Nanobody design against an aromatic ring hydroxylase

Target, an aromatic ring hydroxylase from Spirochaetota (possibly a single domain): MAMASDQDIEDALYDVIDPELNMNIVDLGLVYRTHVAEGNIAEVDFTLTYPGCPLGDSIAADIVAQIKKQTDVTEVRANIVWHPPWSHEMMSENARLLMGYPI

Starting nanobody, numbered sequentially along its chain: EVQLVESGGGLVQPGGSLRLSCAASGRTDSIRTMAWFRQAPGQEREFVAGIRWRNGSTLYADSVRGRFTNSRDNSKNTLYLQMNSLRAEDTAVYYCAAASHLLLGFNGSWEDFAYWGQGTLVTVSS

Folding the sequences together gives this model.
Amino acid sequence: MAMASDQDIEDALYDVIDPELNMNIVDLGLVYRTHVAEGNIAEVDFTLTYPGCPLGDSIAADIVAQIKKQTDVTEVRANIVWHPPWSHEMMSENARLLMGYPI
Amino acid sequence: EVQLVESGGGLVQPGGSLRLSCAASGRTDSIRTMAWFRQAPGQEREFVAGIRWRNGSTLYADSVRGRFTNSRDNSKNTLYLQMNSLRAEDTAVYYCAAASHLLLGFNGSWEDFAYWGQGTLVTVSS
């Protein structure tokens, strides 16, 4: 069975929206690592903009749902990670411009 | 089949500046993440700065934050590192690296990068 491409995983993650910031998690810089492991398993390490954020479980569930909806992976593992701490520099150029941060 | 070639290294005094370039060629459409690493003698390679190729998301090691700026020119498939306020501890061989998947907040692991340049030496000495 052909494995899902890294592009397919990235594209699916663009549809995962942080509901507080109303922006996708890739542009927010919340996705720290993606990997398509043997067995066609998608692994995603992601973070939140601050350590008390209550949205971790809902974003993880949406990561799983979007990747399963848009790709043929057999399993999705969405892992919340906290290091390094998120900062606004991790946002995409367009997101930084929209929020008034330096490029 | 991605080839990376670094340039711009040299000898510079403390407080000085250098700009490194890394030209990518070959199957560059597969690149999702590029980064700079450095290696001083007797040390492991350490992460310096990373950038997501399509959207410009960045990350800097704490030791260089505020002094180094990562940037890219997608039309030339070239990654740049502007290094300001250089210090003796910045002396190292600087390597350009590329990965085909999204990496931003790495666990510091250089093993996630499949493609490497040959390195360019930066010496900061008075």

All structures and binding effects described here were predicted by computation, not measured in a laboratory.

Round 1. Gly56Leu + Leu104Val ranked far worse than the starting design, which remained the baseline. In CDR2, the Gly56 backbone had hydrogen-bonded to target Arg96. In CDR3, Leu104 had paired backbones with target Tyr32 and rested against target Gly29 and Met90. The variant could not be placed reliably on the target, so neither swap could be singled out.

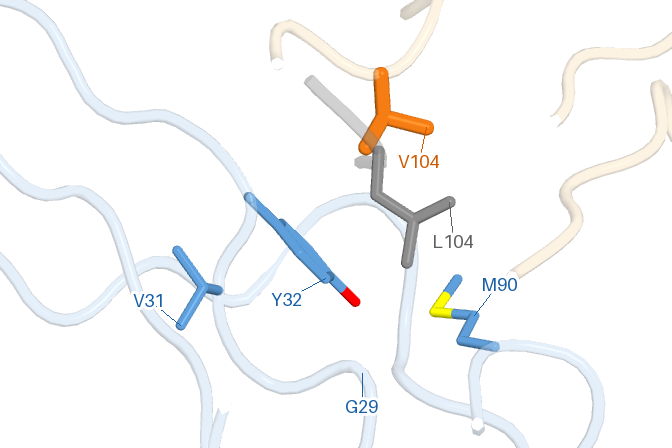
Leu104Val near target Gly29, Val31, Tyr32 and Met90, with the old side chain gray, the new one orange and target residues blue. Here and below, any dashes link polar atoms that lie close in one sampled model; only those that persist from model to model count as bonds in the text.

Round 2. Arg32Ser outperformed the baseline in silico and replaced it. This CDR1 arginine had formed a salt bridge with target Glu10 and a hydrogen bond with target Gln7; serine made only a hydrogen bond to Glu10. Elsewhere, binder Asn55 gained a bond to target Asp27 and binder Leu102 reached target Val26, while Gly56 released target Arg96. The smaller residue may have let the other loops settle more favorably.

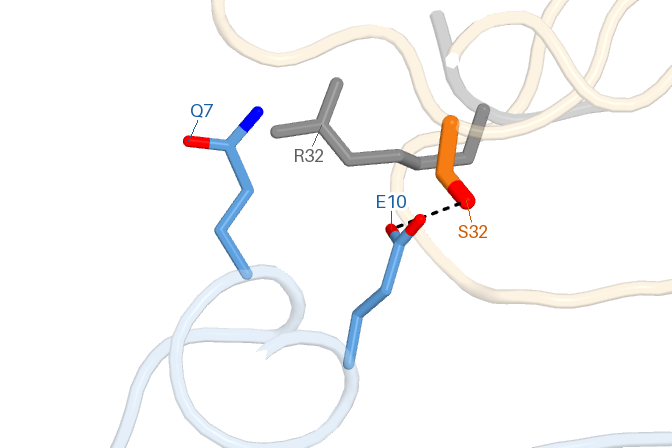
Arg32Ser beside target Gln7 and Glu10.

Round 3. Ser57Gly + Ser100Thr was favored by the calculation, and both swaps entered the baseline. Ser57 in CDR2 had hydrogen-bonded to the backbone of target Met90 and Ser92, whereas glycine only grazed that stretch. Thr100 in CDR3 kept serine's hydrogen bond and close contact with target Asp6. The contacts did not explain the gain, though glycine's backbone freedom might have eased the loop's fit.

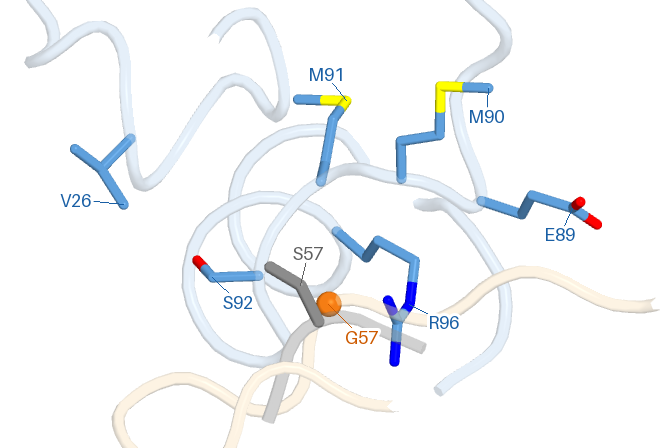
Ser57Gly near target Glu89, Met90, Met91 and Ser92.

Round 4. With Asp29Ser + His101Gln, predicted binding was stronger, and the pair was carried forward. Position 29 in CDR1 only brushed target Gln7 before and after. Gln101 in CDR3 lay against target Asp6 and Thr34, as histidine had, and binder Leu104 lost contact with target Met90. Removing a negative charge near an acidic helix could have helped, but the swaps' shares were unresolved.

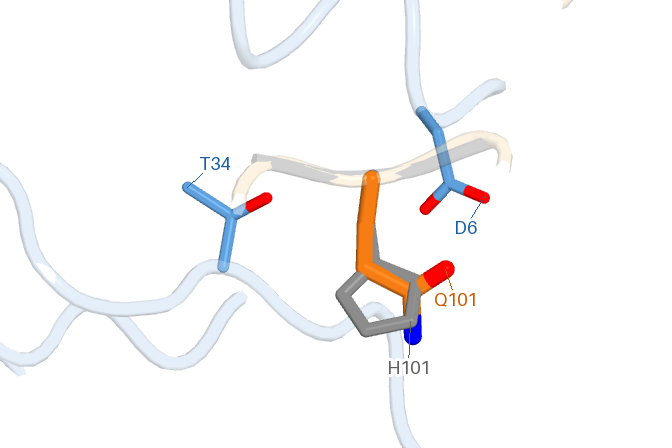
His101Gln beside target Asp6 and Thr34.

Round 5. Asn55Thr + Leu104Pro underperformed the baseline by a wide margin and was dropped. In CDR2, Asn55 had hydrogen-bonded to target Tyr14, Asp27 and the Val26 backbone; threonine kept only the contacts with target Ser92 and Glu93. Proline, which has no backbone NH, lost Leu104's pairing with target Tyr32 and its contact with target Pro84. Either loss could have been costly.

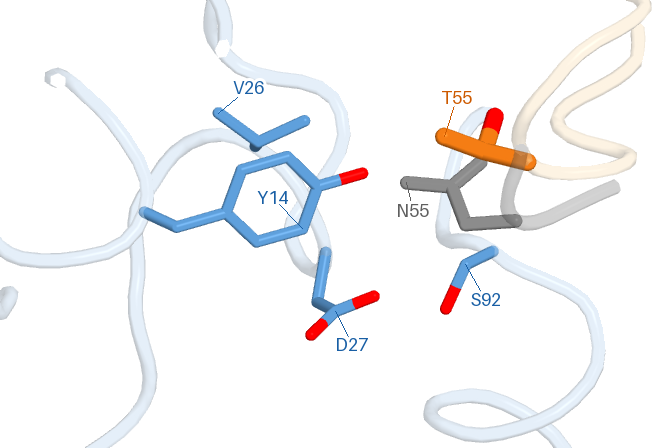
Asn55Thr among target Tyr14, Val26, Asp27 and Ser92.

Round 6. Gln101His ranked worse, so glutamine stayed. Both side chains sat against target Asp6 and Thr34, but with histidine, binder Leu104 traded target Pro84 for Met90. This lone reversal showed that glutamine was preferred here and probably contributed in round 4. Its flexible amide may have seated CDR3 better than a rigid ring did.

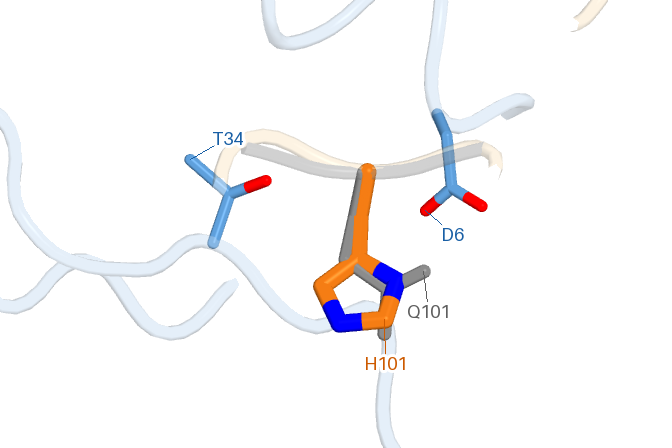
Gln101His beside target Asp6 and Thr34.

Round 7. The calculation disfavored Thr58Asn, and the baseline stood. This CDR2 position kept its backbone hydrogen bond with target Glu89. However, neighboring Leu59 came away from target Met90, while binder Gly56 regained its bond to target Arg96. Threonine's branched side chain suits extended backbones and may have helped hold Leu59 in place.

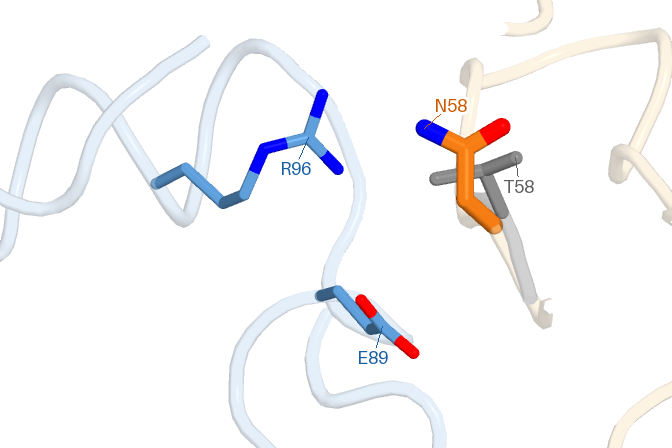
Thr58Asn near target Glu89 and Arg96.

Round 8. Gly57Phe + Leu104Tyr gave much weaker predicted binding and was discarded. Phenylalanine pressed against target Glu89 through Ser92, which glycine had only skimmed. Tyr104 retained the pairing with target Tyr32 and added a bond to the target Gly29 backbone, but left target Pro84. Binder Asn55 lost its bonds to target Val26 and Glu93, and framework Arg72 lost its salt bridge to Glu93. The added bulk seemed to displace established contacts.

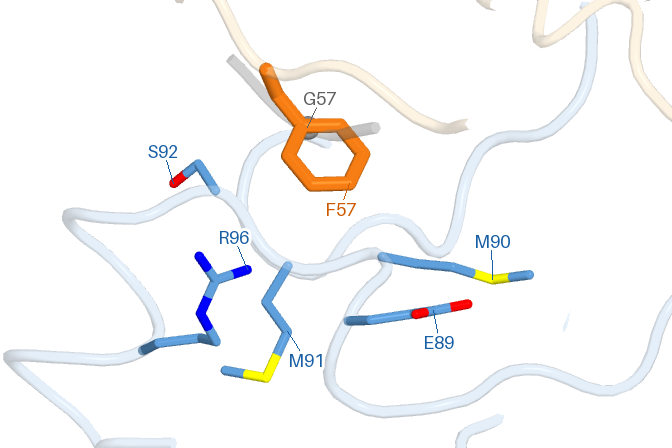
Gly57Phe against target Glu89, Met90, Met91 and Ser92.

Round 9. Gly57Asp + Phe106Leu ranked far below the baseline and was not kept. Asp57 hydrogen-bonded to the target Glu93 backbone but brought its negative charge near target Asp27, a likely repulsion. In CDR3, leucine only grazed target Pro84, where the Phe106 ring had rested. Binder Asn55 again lost its bonds to target Val26 and Glu93, and Leu59 left target Met90.

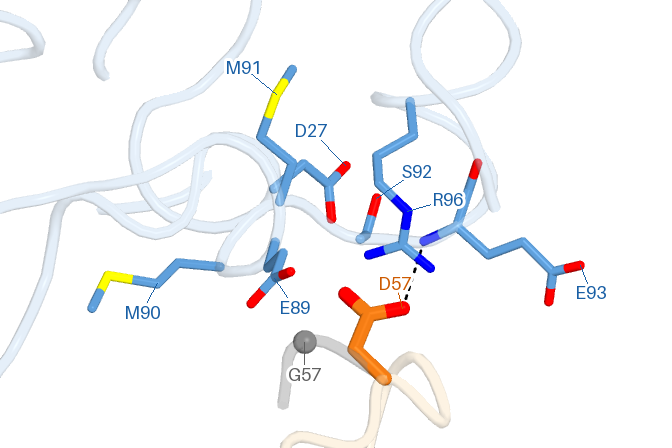
Gly57Asp near target Asp27, Met90, Ser92 and Glu93.

Round 10. Leu104Pro + Phe106His was strongly disfavored, leaving the baseline unchanged. Proline lay against target Tyr32 but again gave up the backbone pairing. Histidine kept phenylalanine's contact with target Pro84, though with a more polar ring. Across the interface, binder Asn55 lost target Tyr14 and Asp27, and Arg72 lost target Glu93, suggesting that a disturbance in CDR3 could spread.

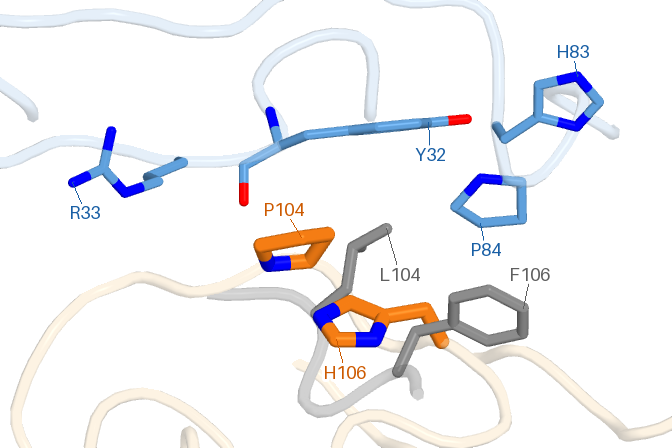
Leu104Pro + Phe106His near target Tyr32, Arg33, His83 and Pro84.

Round 11. Gly57Ser + Leu59Gly underperformed badly in silico and was set aside. Serine restored the hydrogen bonds to the backbone of target Met90 and Ser92. Glycine at CDR2 position 59 removed leucine's hydrophobic contact with Met90 and made no lasting contact of its own. The recovered bonds apparently could not offset that loss, although serine itself might also have been a liability.

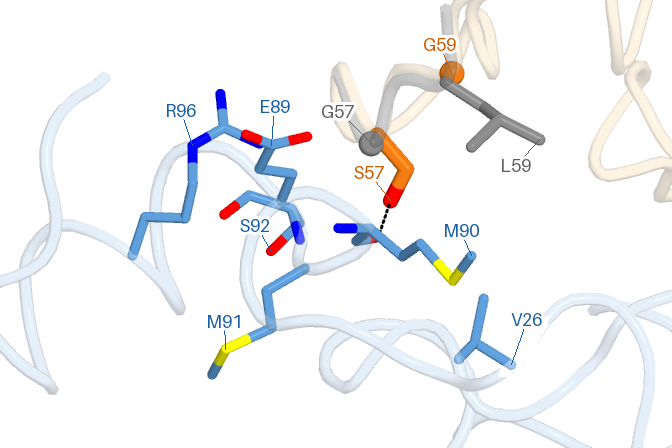
Gly57Ser + Leu59Gly near target Glu89, Met90, Met91 and Ser92.

Round 12. For Thr100Arg + Leu102Asp, predicted binding was far weaker, and neither swap was retained. Arginine lost threonine's hold on target Asp6 despite its complementary charge. Leu102 in CDR3 had nestled against target Glu10, Val31 and Thr34, with its backbone hydrogen-bonded to Thr34. Aspartate lost all of this and put a negative charge beside Glu10, a plausible mismatch for a site that had held a hydrophobic side chain.

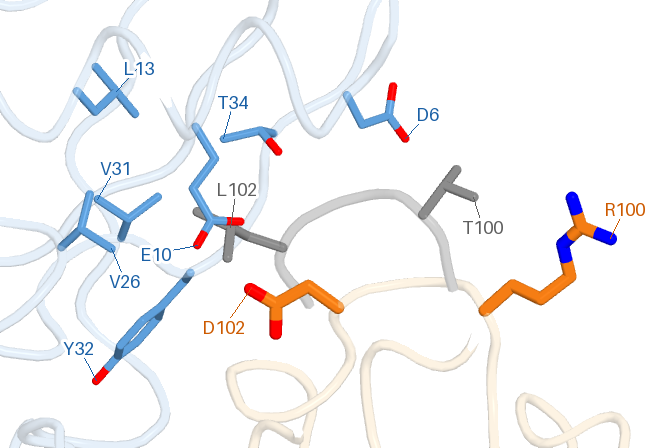
Thr100Arg + Leu102Asp near target Asp6, Glu10, Val31 and Thr34.

Round 13. Asn55Tyr + Leu59Met ranked much worse, so the baseline held. Tyrosine kept only the backbone bond with target Glu93, and methionine made just glancing contact with target Met90. Binder Arg54 also lost its salt bridge to target Asp11 and its contact with target Tyr14. Like threonine earlier, tyrosine did not reproduce the network of asparagine, whose compact amide can both donate and accept hydrogen bonds.

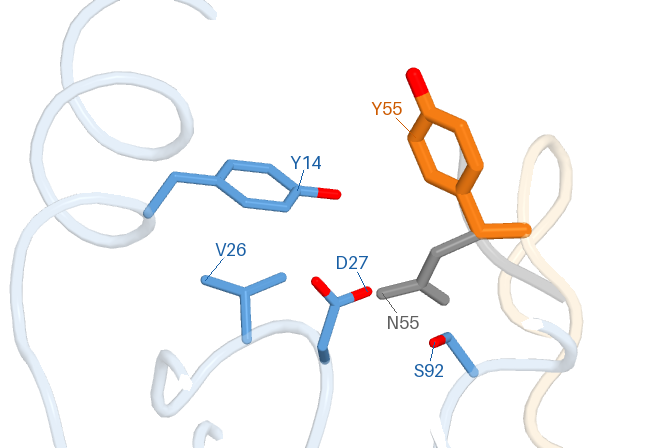
Asn55Tyr among target Tyr14, Val26, Asp27 and Ser92.

Round 14. The calculation heavily disfavored Arg54Asp + Gly57Lys, which was dropped. Reversing the charge at CDR2 position 54 removed arginine's contacts with target Asp11 and Tyr14, and Lys57 only brushed target Glu89 and Met90. The nanobody settled in a different position, losing the bonds from binder Ser32 to target Glu10 and from Arg52 to target Val31. An acidic residue probably suited this acidic surface poorly, though lysine's bulk could also have mattered.

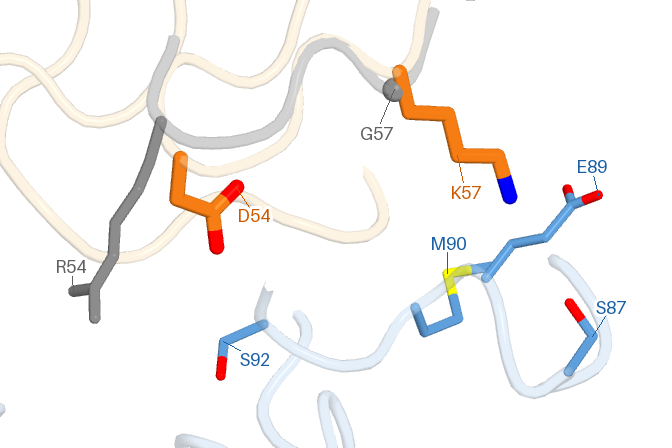
Arg54Asp + Gly57Lys near target Ser87, Glu89, Met90 and Ser92, with the old binder laid onto the new pose.

Round 15. Leu103Ser + Leu104Gly fell far short of the baseline in silico and was not adopted. CDR3 position 103 touched the target only lightly with either residue. Gly104, however, lost leucine's contacts with target Tyr32 and Pro84, including the backbone pairing. Glycine can form such a bond, so the leucines may have been needed to hold the loop in shape.

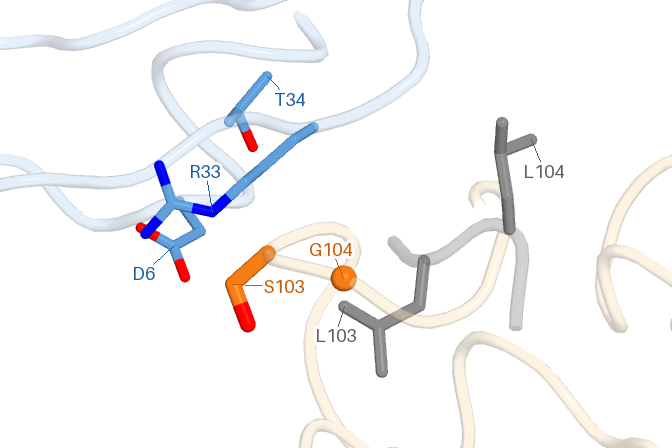
Leu103Ser + Leu104Gly near target Asp6, Arg33 and Thr34, with the old binder laid onto the new pose.

Round 16. Thr100Ser left predicted binding essentially unchanged, and threonine stayed in the baseline. Both residues hydrogen-bonded to target Asp6 and lay against it, so the methyl group appeared dispensable. This pointed to Ser57Gly as the likelier source of the gain in round 3, although the background had changed since then.

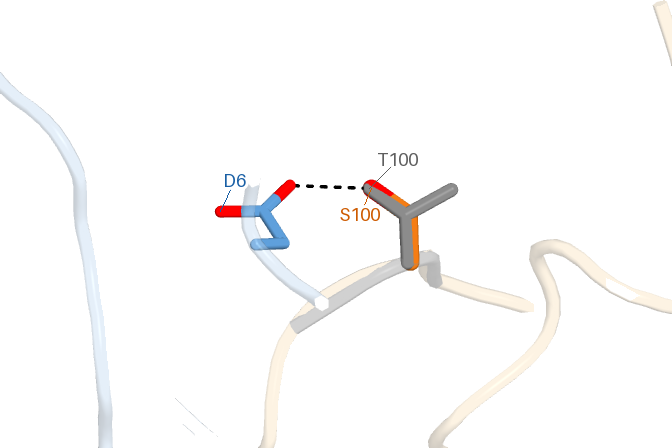
Thr100Ser beside target Asp6.

Round 17. Ser32Arg + Gln101Ser ranked far worse and was discarded. Arginine recovered its salt bridge with target Glu10 and its bond to target Gln7, while Ser101 largely lost glutamine's contact with target Asp6 and Thr34. Binder Arg54 and Asn55 both let go of target Tyr14. The result agreed with round 2's preference for serine at position 32, but shortening position 101 may have added to the cost.

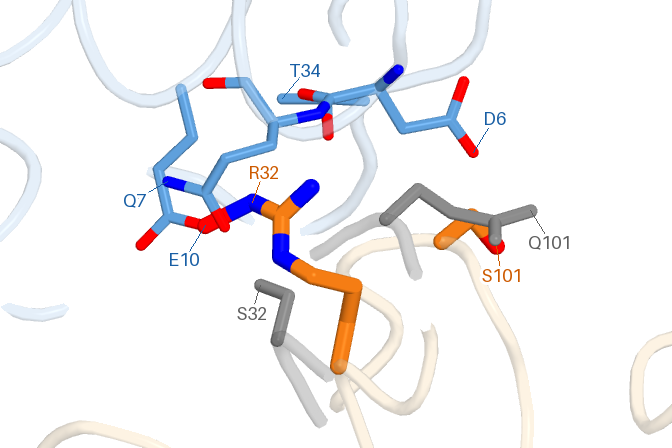
Ser32Arg + Gln101Ser near target Asp6, Gln7, Glu10 and Thr34.

Round 18. Thr58Asp + Leu103Pro was strongly disfavored, and the baseline was retained. Thr58 had paired backbones with target Glu89, and Leu103 had skimmed target Tyr32 and Arg33. No reliable binding arrangement emerged for the variant. Charge repulsion from Glu89 or a proline-distorted CDR3 were possible causes, but there were no new contacts to judge by.

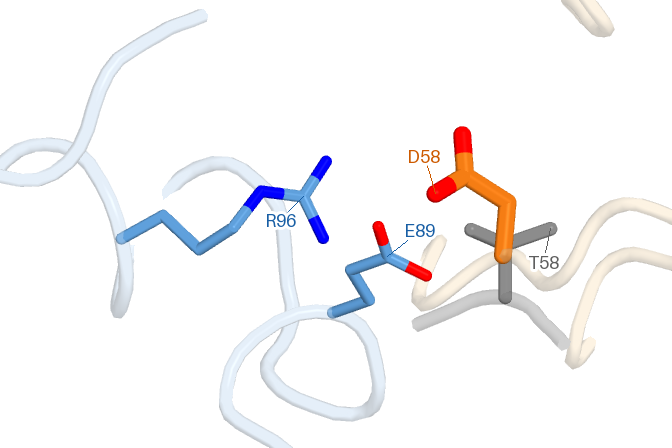
Thr58Asp near target Glu89 and Arg96.

The best design was the baseline set in round 4, carrying Asp29Ser + Arg32Ser + Ser57Gly + Ser100Thr + His101Gln. It ranked far better than the start, and its interface was predicted with confidence.

Final sequence: EVQLVESGGGLVQPGGSLRLSCAASGRTSSISTMAWFRQAPGQEREFVAGIRWRNGGTLYADSVRGRFTNSRDNSKNTLYLQMNSLRAEDTAVYYCAAATQLLLGFNGSWEDFAYWGQGTLVTVSS

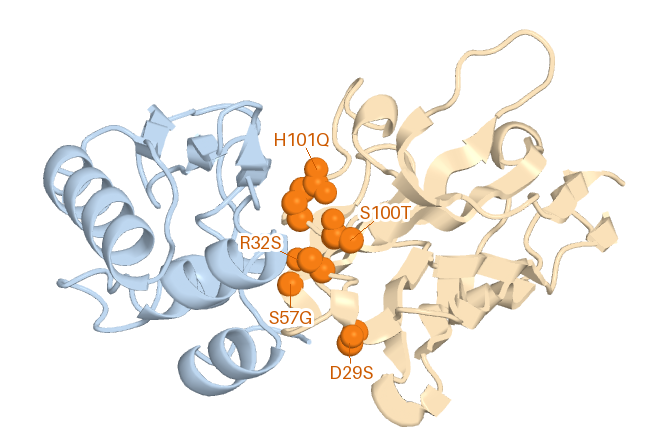
The final complex, with the target pale blue, the binder pale orange and the side chains that differ from the start as orange spheres.

The predictions favored a CDR3 that paired with the target's strand, with Leu102 bonded to target Thr34 and Leu104 to target Tyr32, and with Leu104 and Phe106 covering target Pro84. Beside target Asp6, they favored a small hydroxyl residue at binder position 100 and glutamine at 101. Facing target Glu10, serine outranked arginine at binder position 32.

In CDR2, the favored design had Arg52 bonded to the target Val31 backbone, Arg54 against target Asp11 and Tyr14, and Asn55 linking target Tyr14, Val26 and Asp27. Glycine at 57, threonine at 58 and leucine at 59 suited the target's Glu89 to Glu93 stretch. Framework Arg65 and Arg72 made salt bridges to target Glu89 and Glu93, but were never varied.

The calculation disfavored designs with acidic residues near target carboxylates, bulk at binder position 57, proline at 103 or 104, or a replacement for Asn55 or Leu104. Those swaps all came in pairs, so their individual costs remained uncertain. Overall, the predictions favored small residues at binder positions 32 and 57, with the CDR2 hydrogen bonds and hydrophobic CDR3 contacts left intact.